Design review of a nanobody against a diatom ankyrin repeat protein

The target was an ankyrin repeat protein from diatoms (Bacillariophyta), or possibly one domain of it. The site lay almost entirely on helices and mixed charged side chains with nonpolar patches. All structures here were modeled, so every effect on binding is a prediction rather than a measurement.

Target sequence: MLKWARENGCPWNEWTCRGAAESGHLEILKWARENGCPWDESTCCCAAESGHFEMLKWAHENGCPWDERTCSCASEHGHLEILKWARENGCPWNSDTIIAAEGNGQIEILKWARDNGCPSYE

Starting nanobody: QVQLQESGGGLVQAGGSLRLSCAASGGTIYFYDMAWFRQAPGKAREFAAGIGPREGGTDYEDSVKGRFTISRDNAKNTMYLQMNSLKPEDTAVYYCAAVRAYYYYIQTDEREYKYWGKGTQVTVSS

Folding the sequences together gives this model.
């Protein structure tokens, strides 16, 4: 689909890189980036949401921006290793990480986030 | 994984009202763009109304503005569509859709939506 869309004149956009991140096919994301596909915080967020740890690492190490949504997406879907790594590497967080864990029954993440200073929503 | 279930469809006379509900389970919709899409007989499915995450803003297709009101109750994990002044042209299957919000604007392209209900029939008779 990506190749067909590109070959038929469809413009690159952040949805392309985000879609590659969601799929977990790192070679597709690398190819898109080599060919000028723009990216934004949604690429990191989607990789975190989908549990694609090596994808997230590569994206961040190669300049993909991130914000607190990377942490809350990891929290929502129970990806504790991703959340820990993101925090160790300076990914911001706020009370959305707690809200996501509570709203999705992520007990282990909730405990870890509280023990490690995640802001409270109250 | 979020699962969506529509209810509230049915048969109504032109000029009447219906309220659709979309109950979510398996996770919170607090961070999600939520939308109603509709598919009239023989036509492509199209965006009708959307609402952003949290207490987010709303967006409407021009043909329903002023008649339809989308809302959400995050405590009940449910989205609603109040449909007033119904017309025969509003006859369609109405689908609830959701996706984790990535942007400041509501997605109107159905390809952006990840989770879908099975649809509820709304029939507006003359």
């Amino acid at each position: 689909m990506l190749k067909w869309a590109r070959e038929n004149g469809c413009p690159w956009n952040e949805w392309t890189c985000r879609g590659a991140a969601e799929s977990g096919h790192l070679e597709i994301l690398k190819w898109a980036r080599e060919n000028g596909c723009p990216w934004d915080e949604s690429t990191c967020c989607c990789a975190a949401e989908s549990g694609h740890f090596e994808m997230l690492k590569w994206a961040h190490e190669n300049g993909c921006p991130w914000d607190e949504r990377t942490c809350s997406c990891a929290s929502e879907h129970g990806h504790l290793e991703i959340l820990k790594w993101a925090r160790e590497n300076g990914c911001p967080w706020n009370s959305d990480t707690i809200i996501a864990a509570e709203g999705n029954g992520q007990i282990e993440i909730l405990k870890w986030a509280r023990d490690n200073g995640c802001p409270s929503y109250e | 994984q979020v699962q969506l279930q529509e209810s509230g469809g049915g048969l109504v006379q032109a000029g009447g009202s219906l309220r659709l509900s979309c109950a979510a389970s398996g996770g919170t919709i607090y961070f999600y763009d939520m939308a109603w899409f509709r598919q009239a007989p023989g036509k492509a499915r199209e965006f009708a109304a959307g609402i952003g995450p949290r207490e987010g803003g709303t967006d409407y297709e021009d043909s329903v503005k002023g008649r339809f009101t989308i809302s959400r109750d995050n405590a009940k994990n449910t989205m609603y569509l109040q449909m007033n002044s119904l017309k025969p042209e509003d006859t369609a299957v109405y689908y609830c859709a959701a996706v984790r919000a990535y942007y400041y604007y509501i997605q109107t392209d159905e390809r952006e939506y990840k989770y879908w209900g099975k649809g509820t029939q709304v029939t507006v008779s003359s």

Numbering is sequential along each chain and follows no antibody scheme. Mutated residues always belong to the binder, and their contact partners to the target. At the start, the nanobody's CDR1 loop lay near target I99 and G103, CDR2 reached D96, and CDR3 spanned the surface from W15 to E76.

The first candidate was Y32F/D109T/K114R. In CDR1, Y32 had hydrogen-bonded to target E76, while in CDR3, D109 had grazed W15 and K114 had formed a salt bridge with E22. It scored below the starting design. F32 hardly reached E76, as expected without the hydroxyl, and neither T109 nor R114 held a contact, although arginine preserved the charge. Either lost polar link could have mattered.

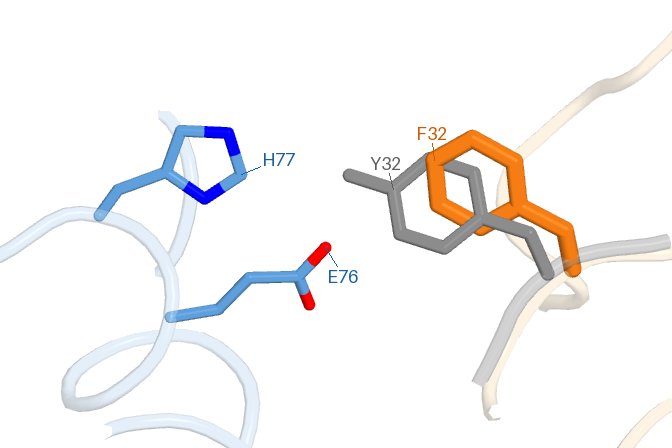
Y32F near target E76 and H77, with the old side chain gray, the new one orange and target residues blue. The close-ups each come from a single predicted structure, whose polar contacts are dashed; the text follows the consensus of the predictions, so the two can differ.

T28I/A101G changed a CDR1 threonine that rested on target G103 and a CDR3 alanine with no steady partner. The pair was computed to be favorable and became the best design so far. I28 still lay against G103 and added a backbone hydrogen bond to target N104, while G101 brushed R69. Better nonpolar packing or a more flexible CDR3 may have helped, but neither mutation was tested alone.

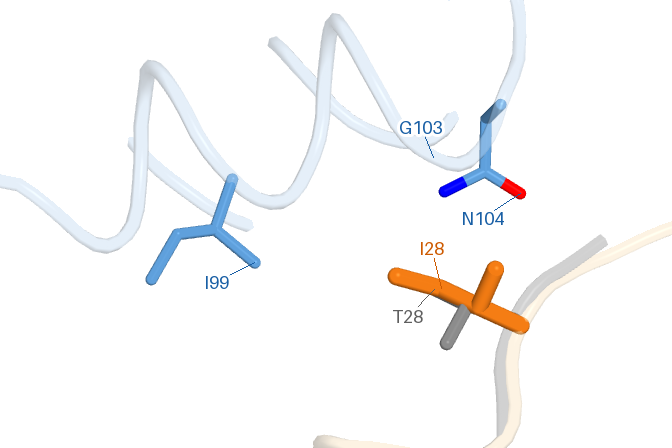
T28I beside target I99, G103 and N104.

Y30A/Y103I/E112L replaced Y30, which lay on target I99, Y103, which hydrogen-bonded to S42, and E112, which bonded to W15 and paired with R18. This candidate scored below the best design so far. A30 and I103 had no lasting contacts, and L112 only leaned on W15. The smaller or less polar side chains probably gave up too many interactions.

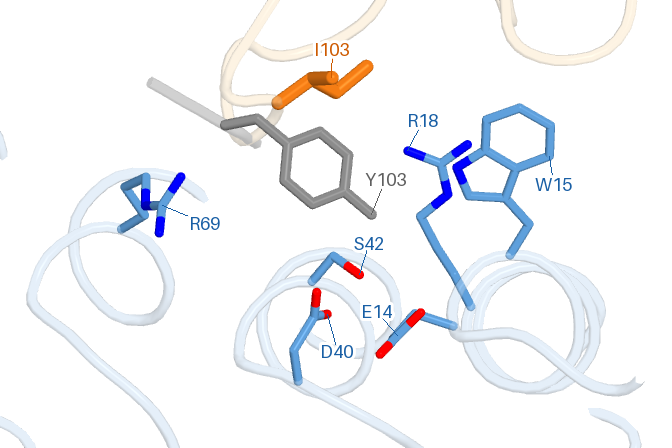
Y103I among target W15, R18 and S42.

In G27H/F31L/Y102F, G27 had skimmed target N104, and F31 had covered D96, I99 and A100. Y102 in CDR3 had sat against R18, S42 and C45, hydrogen-bonding to E49 and, through backbone, to R69. The set was computed to be unfavorable. H27 gained contacts with E76, H77 and N104, but L31 kept only D96 and F102 only S42. Lost packing and the missing hydroxyl plausibly outweighed the gain.

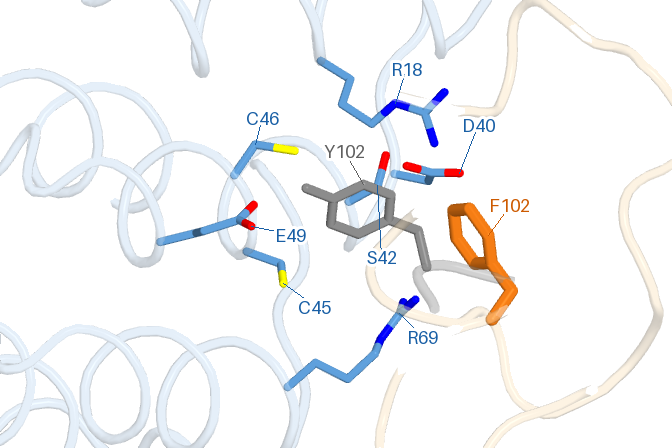
Y102F with target R18, S42, C45 and E49.

Next came R54K/Y104H/E112Q. R54 in CDR2 had made a salt bridge with target D96, binder Y104 had no steady partner, and E112 had engaged W15 and R18. The candidate scored above the best design so far, and its mutations were carried forward with T28I/A101G. K54 kept the bridge, H104 stayed free, and Q112 rested on W15 and hydrogen-bonded to R18. Binder R100 gained a bond to the backbone of target S72, and binder Y103 settled against S42, so CDR3 may have seated better. No single mutation could be credited.

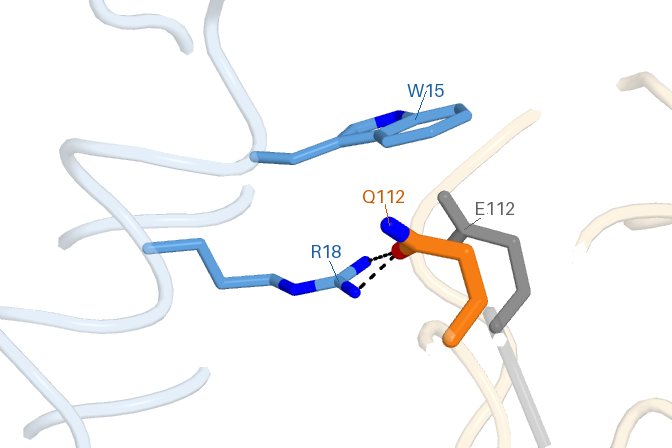
E112Q beside target W15 and R18.

K54Y/Y102V/Y103N altered the lysine paired with target D96 and two CDR3 tyrosines, Y102 bonded to E49 and Y103 lying across E14, W15 and S42. The result was computed to be unfavorable. Y54 traded the salt bridge for a hydrogen bond and packing, V102 lost C45, C46 and E49, and N103 made only glancing contacts. The shorter CDR3 side chains probably could not fill the space left by the rings.

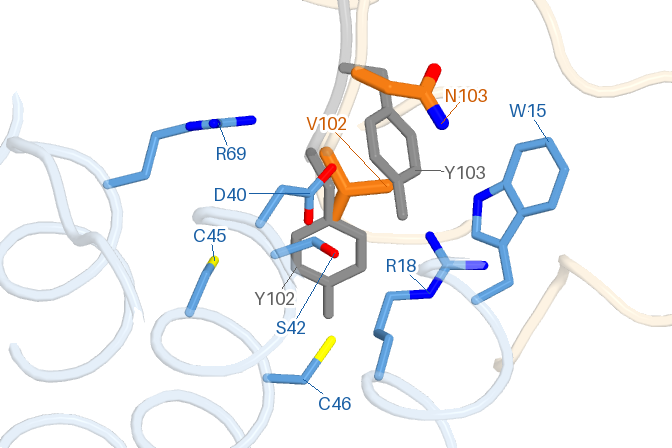
Y102V/Y103N near target W15, R18, S42 and C45.

R100S/R111S removed two CDR3 arginines. R100 had bonded to target S72, lain against C73 and formed a salt bridge with E76, whereas R111 had no stable contact. This pair scored far below the best design so far. S100 bonded to R18 and E49 instead, and S111 remained free. Losing the long, positive side chain that reached acidic E76 was the likelier cause.

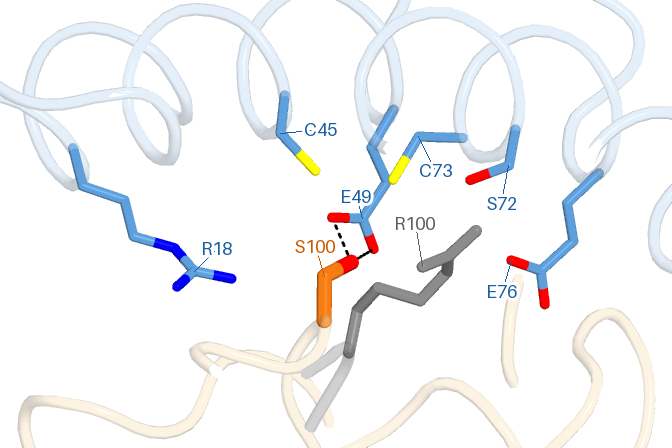
R100S with target R18, E49, S72, C73 and E76.

D109L/Q112E changed two residues resting on target W15, of which Q112 also hydrogen-bonded to R18. It scored about level with the best design so far and was not kept. Both positions let go of W15, while E112 restored the salt bridge with R18 and binder Y103 gained a bond to that arginine. The gains and losses may have canceled.

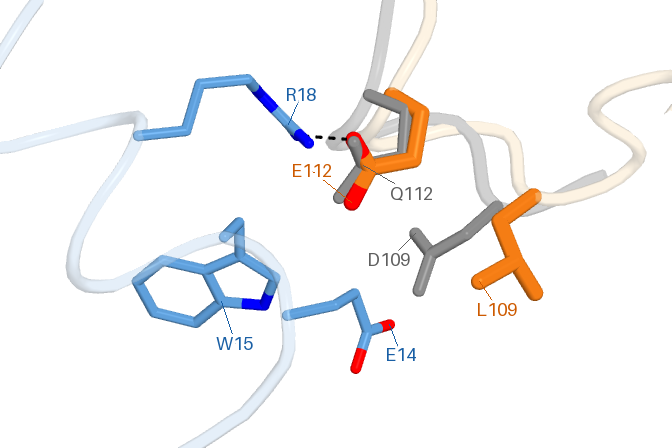
D109L/Q112E near target E14, W15 and R18.

I28N/Q112E repeated the glutamate and replaced the isoleucine that touched target G103 and N104. It was computed to be strongly unfavorable. N28 left both for a backbone bond to E76, E112 again paired with R18, and binder Y103 lost S42. Since Q112E had just been tolerated in another combination, suspicion fell on the polar residue at position 28.

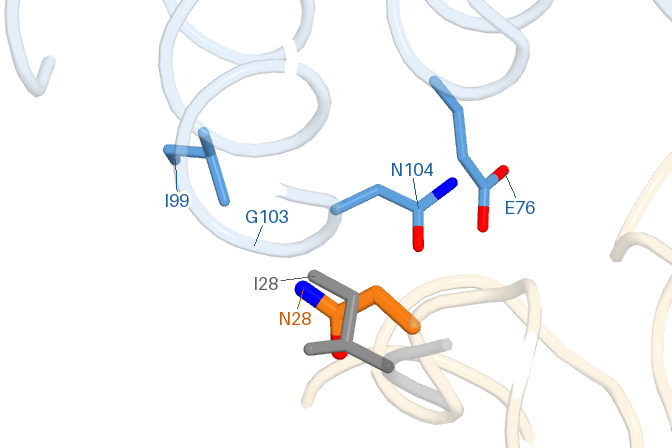
I28N among target E76, G103 and N104.

I28N/Y105D combined the same CDR1 mutation with one at a CDR3 tyrosine that only grazed target W15. The candidate scored far below the best design so far. N28 again abandoned target G103 and N104 for E76, and D105 found no partner. The repetition strengthened the case against asparagine at 28 without isolating it.

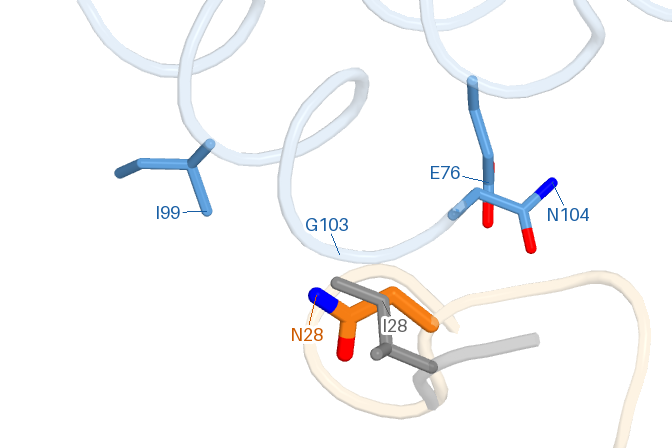
I28N with target E76, I99, G103 and N104.

Y32V/Y103I/Y105R replaced the tyrosines that respectively bonded to target E76, covered E14, W15 and S42, and brushed W15. The combination was computed to be highly unfavorable. V32 and R105 held no contacts, I103 scarcely reached R69, and the nanobody shifted on the target. Y32 and Y103 may have helped fix its orientation.

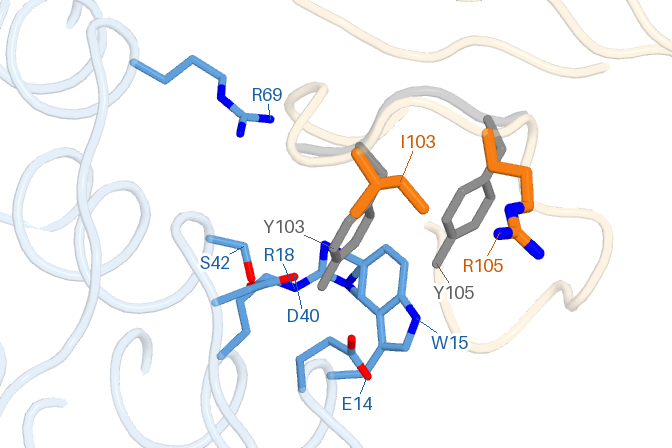
Y103I/Y105R near target E14, W15, S42 and R69.

Before I28F/Y103S/D109E, I28 had touched target G103 and N104, Y103 had spanned E14, W15 and S42, and D109 had leaned on W15. This set scored far below the best design so far. F28 preserved the isoleucine's contacts, but S103 and E109 both lost W15, which pointed to CDR3 as the likelier source of the drop.

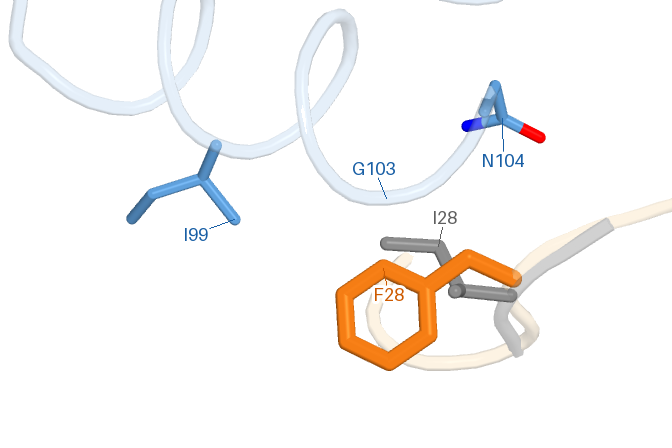
I28F beside target I99, G103 and N104.

Y102R/Y105W/Q107Y changed the tyrosine nestled among target R18, S42, C45 and C46, plus two CDR3 residues at the edge of W15. It was computed to be unfavorable. R102 lost the tyrosine's contacts and placed its positive charge close to R18, where repulsion was likely. Neither new aromatic side chain engaged the target.

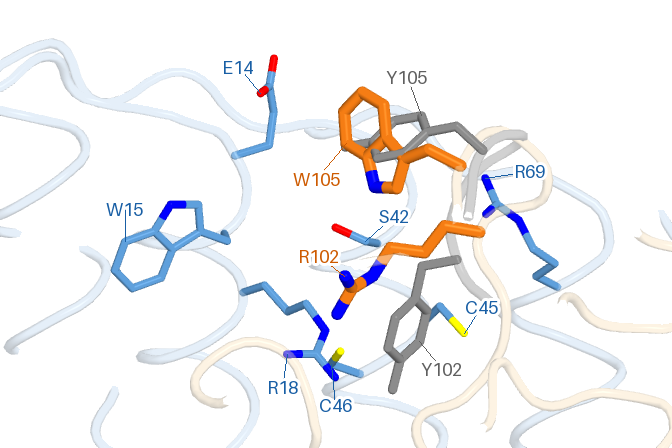
Y102R/Y105W with target W15, R18, S42 and C45.

G27S/G101F/Y102K replaced that same tyrosine and two glycines lightly touching target N104 and R69. The candidate scored far below the best design so far. Yet S27 bonded to E76 and N104, F101 lay on R69, and K102 kept much of the packing and formed a salt bridge with E49. The contacts did not explain the result, though lost glycine flexibility was one possibility.

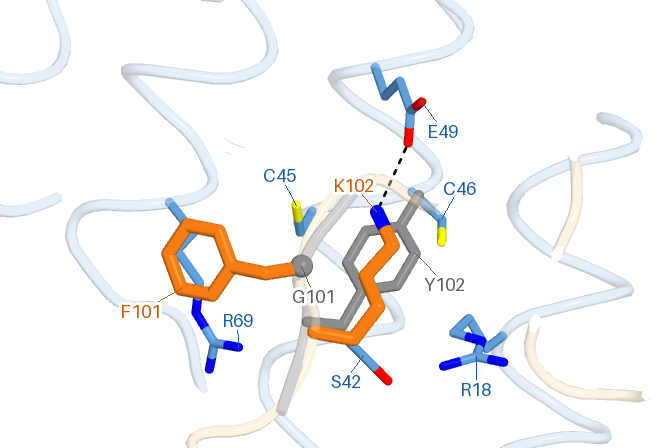
G101F/Y102K among target R18, C46, E49 and R69.

In Y103H/Q112R/Y115N, Y103 had covered target W15 and its neighbors, Q112 had bonded to R18, and Y115 in CDR3 had skimmed E49 and H77. The mutations were computed to be strongly unfavorable. The nanobody could not be placed reliably, so no new contacts could be read. Repulsion between R112 and target R18 remained only a guess.

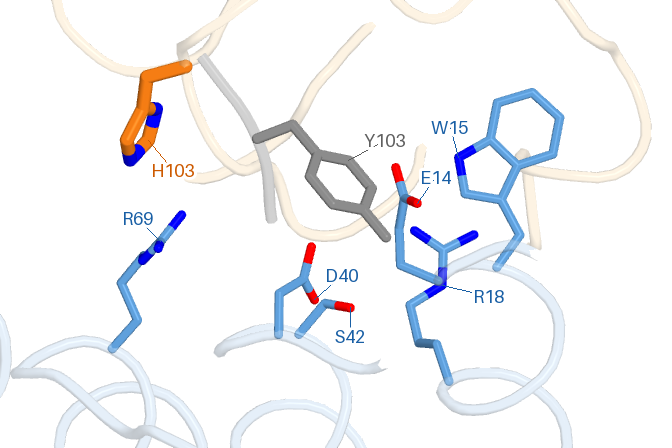
Y103H laid onto the earlier design's pose, near target E14, W15 and S42.

Y103F/D109Y/Q112D altered three residues lying on target W15, with Y103 also bonded to S42 and Q112 to R18. It scored below the best design so far. F103 and D112 retained only W15, and Y109 had no steady contact. A ring alone at 103 may not have sufficed, since phenylalanine lacks a hydroxyl for S42, although the other mutations could have contributed.

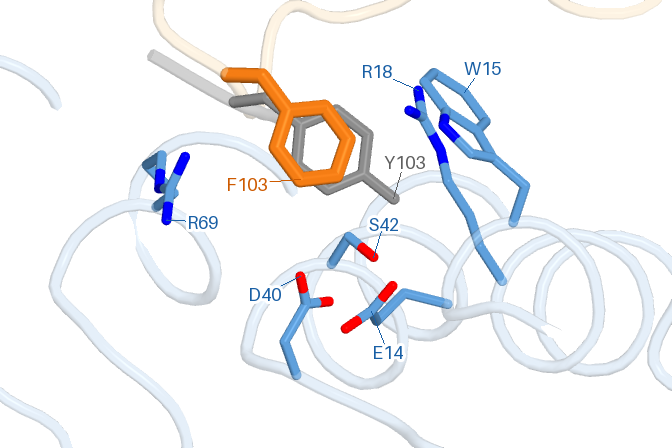
Y103F beside target E14, W15 and S42.

F31K/Y103R/R111Y exchanged the ring on target I99 and A100, the ring on W15, and an arginine with no partner. It was computed to be highly unfavorable. No trustworthy pose emerged, so a mismatch between the new charges and those nonpolar surfaces was plausible but unconfirmed.

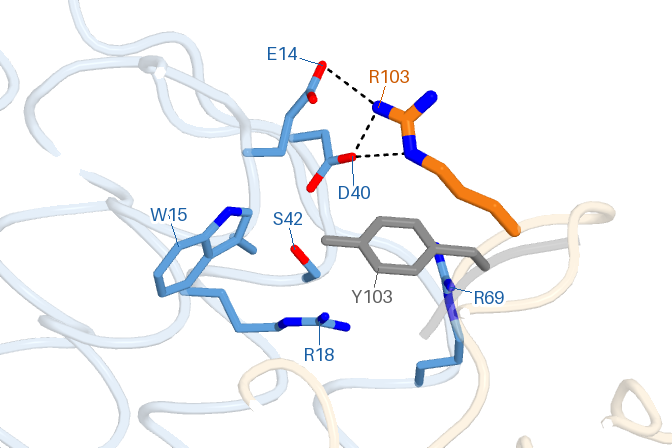
Y103R with target E14, W15, R18 and S42.

G27E/Y30W/Y103K changed the glycine near target N104, the tyrosine on I99 and the tyrosine across E14, W15 and S42. This candidate scored far below the best design so far. W30 kept I99, and K103 lay on W15 and paired with D40 but lost S42. E27 bonded to H77 yet sat close to the like charge of target E76, and binder Y32 lost its hold on that glutamate. Disruption there may have outweighed the new salt bridge.

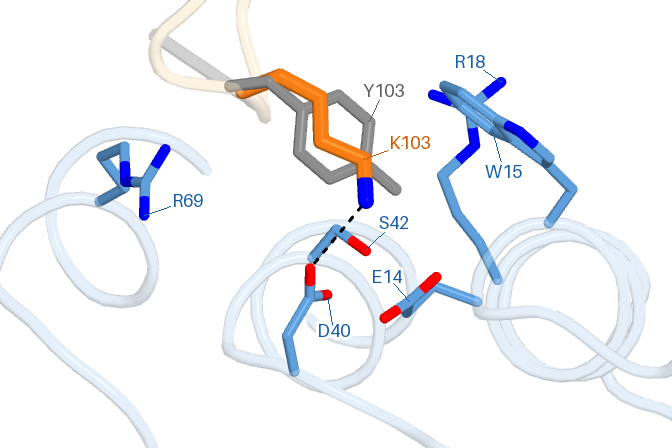
Y103K near target W15, D40 and S42.

The best design overall carried T28I/R54K/A101G/Y104H/E112Q. It scored far above the start, and its interface was predicted with confidence.

Final nanobody: QVQLQESGGGLVQAGGSLRLSCAASGGIIYFYDMAWFRQAPGKAREFAAGIGPKEGGTDYEDSVKGRFTISRDNAKNTMYLQMNSLKPEDTAVYYCAAVRGYYHYIQTDERQYKYWGKGTQVTVSS

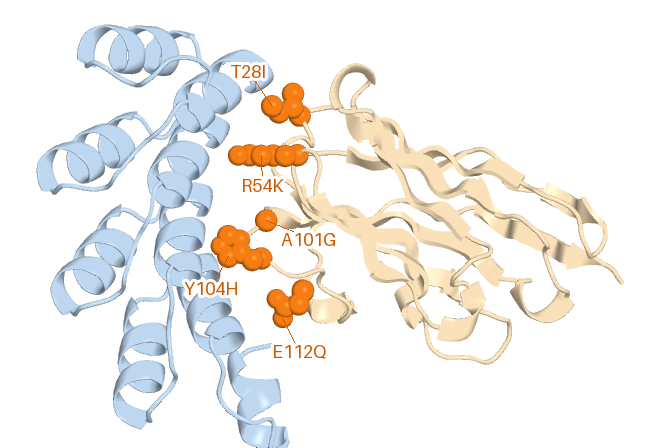
The whole final complex, with the target pale blue, the binder pale orange and side chains that differ from the start as orange spheres.

The predictions favored a CDR3 with arginine at 100 for target S72, C73 and E76, tyrosine at 102 to pack beside R18 and bond to E49, and tyrosine at 103 to cover W15 and bond to S42. Every candidate that replaced one of these scored below its parent, though always with other mutations present. In CDR1 they favored isoleucine at 28 against target G103, aromatic rings at 30 and 31 over I99, and tyrosine at 32 for E76. Lysines at 54 and 114 suited target D96 and E22, glutamine or glutamate at 112 suited R18, and glycine at 101 accompanied a gain. The predictions argued against shrinking the contact tyrosines or removing their hydroxyls, against asparagine at 28, and against placing like charges near target R18 or E76. New contacts elsewhere did not restore predicted binding once a central CDR3 side chain was gone.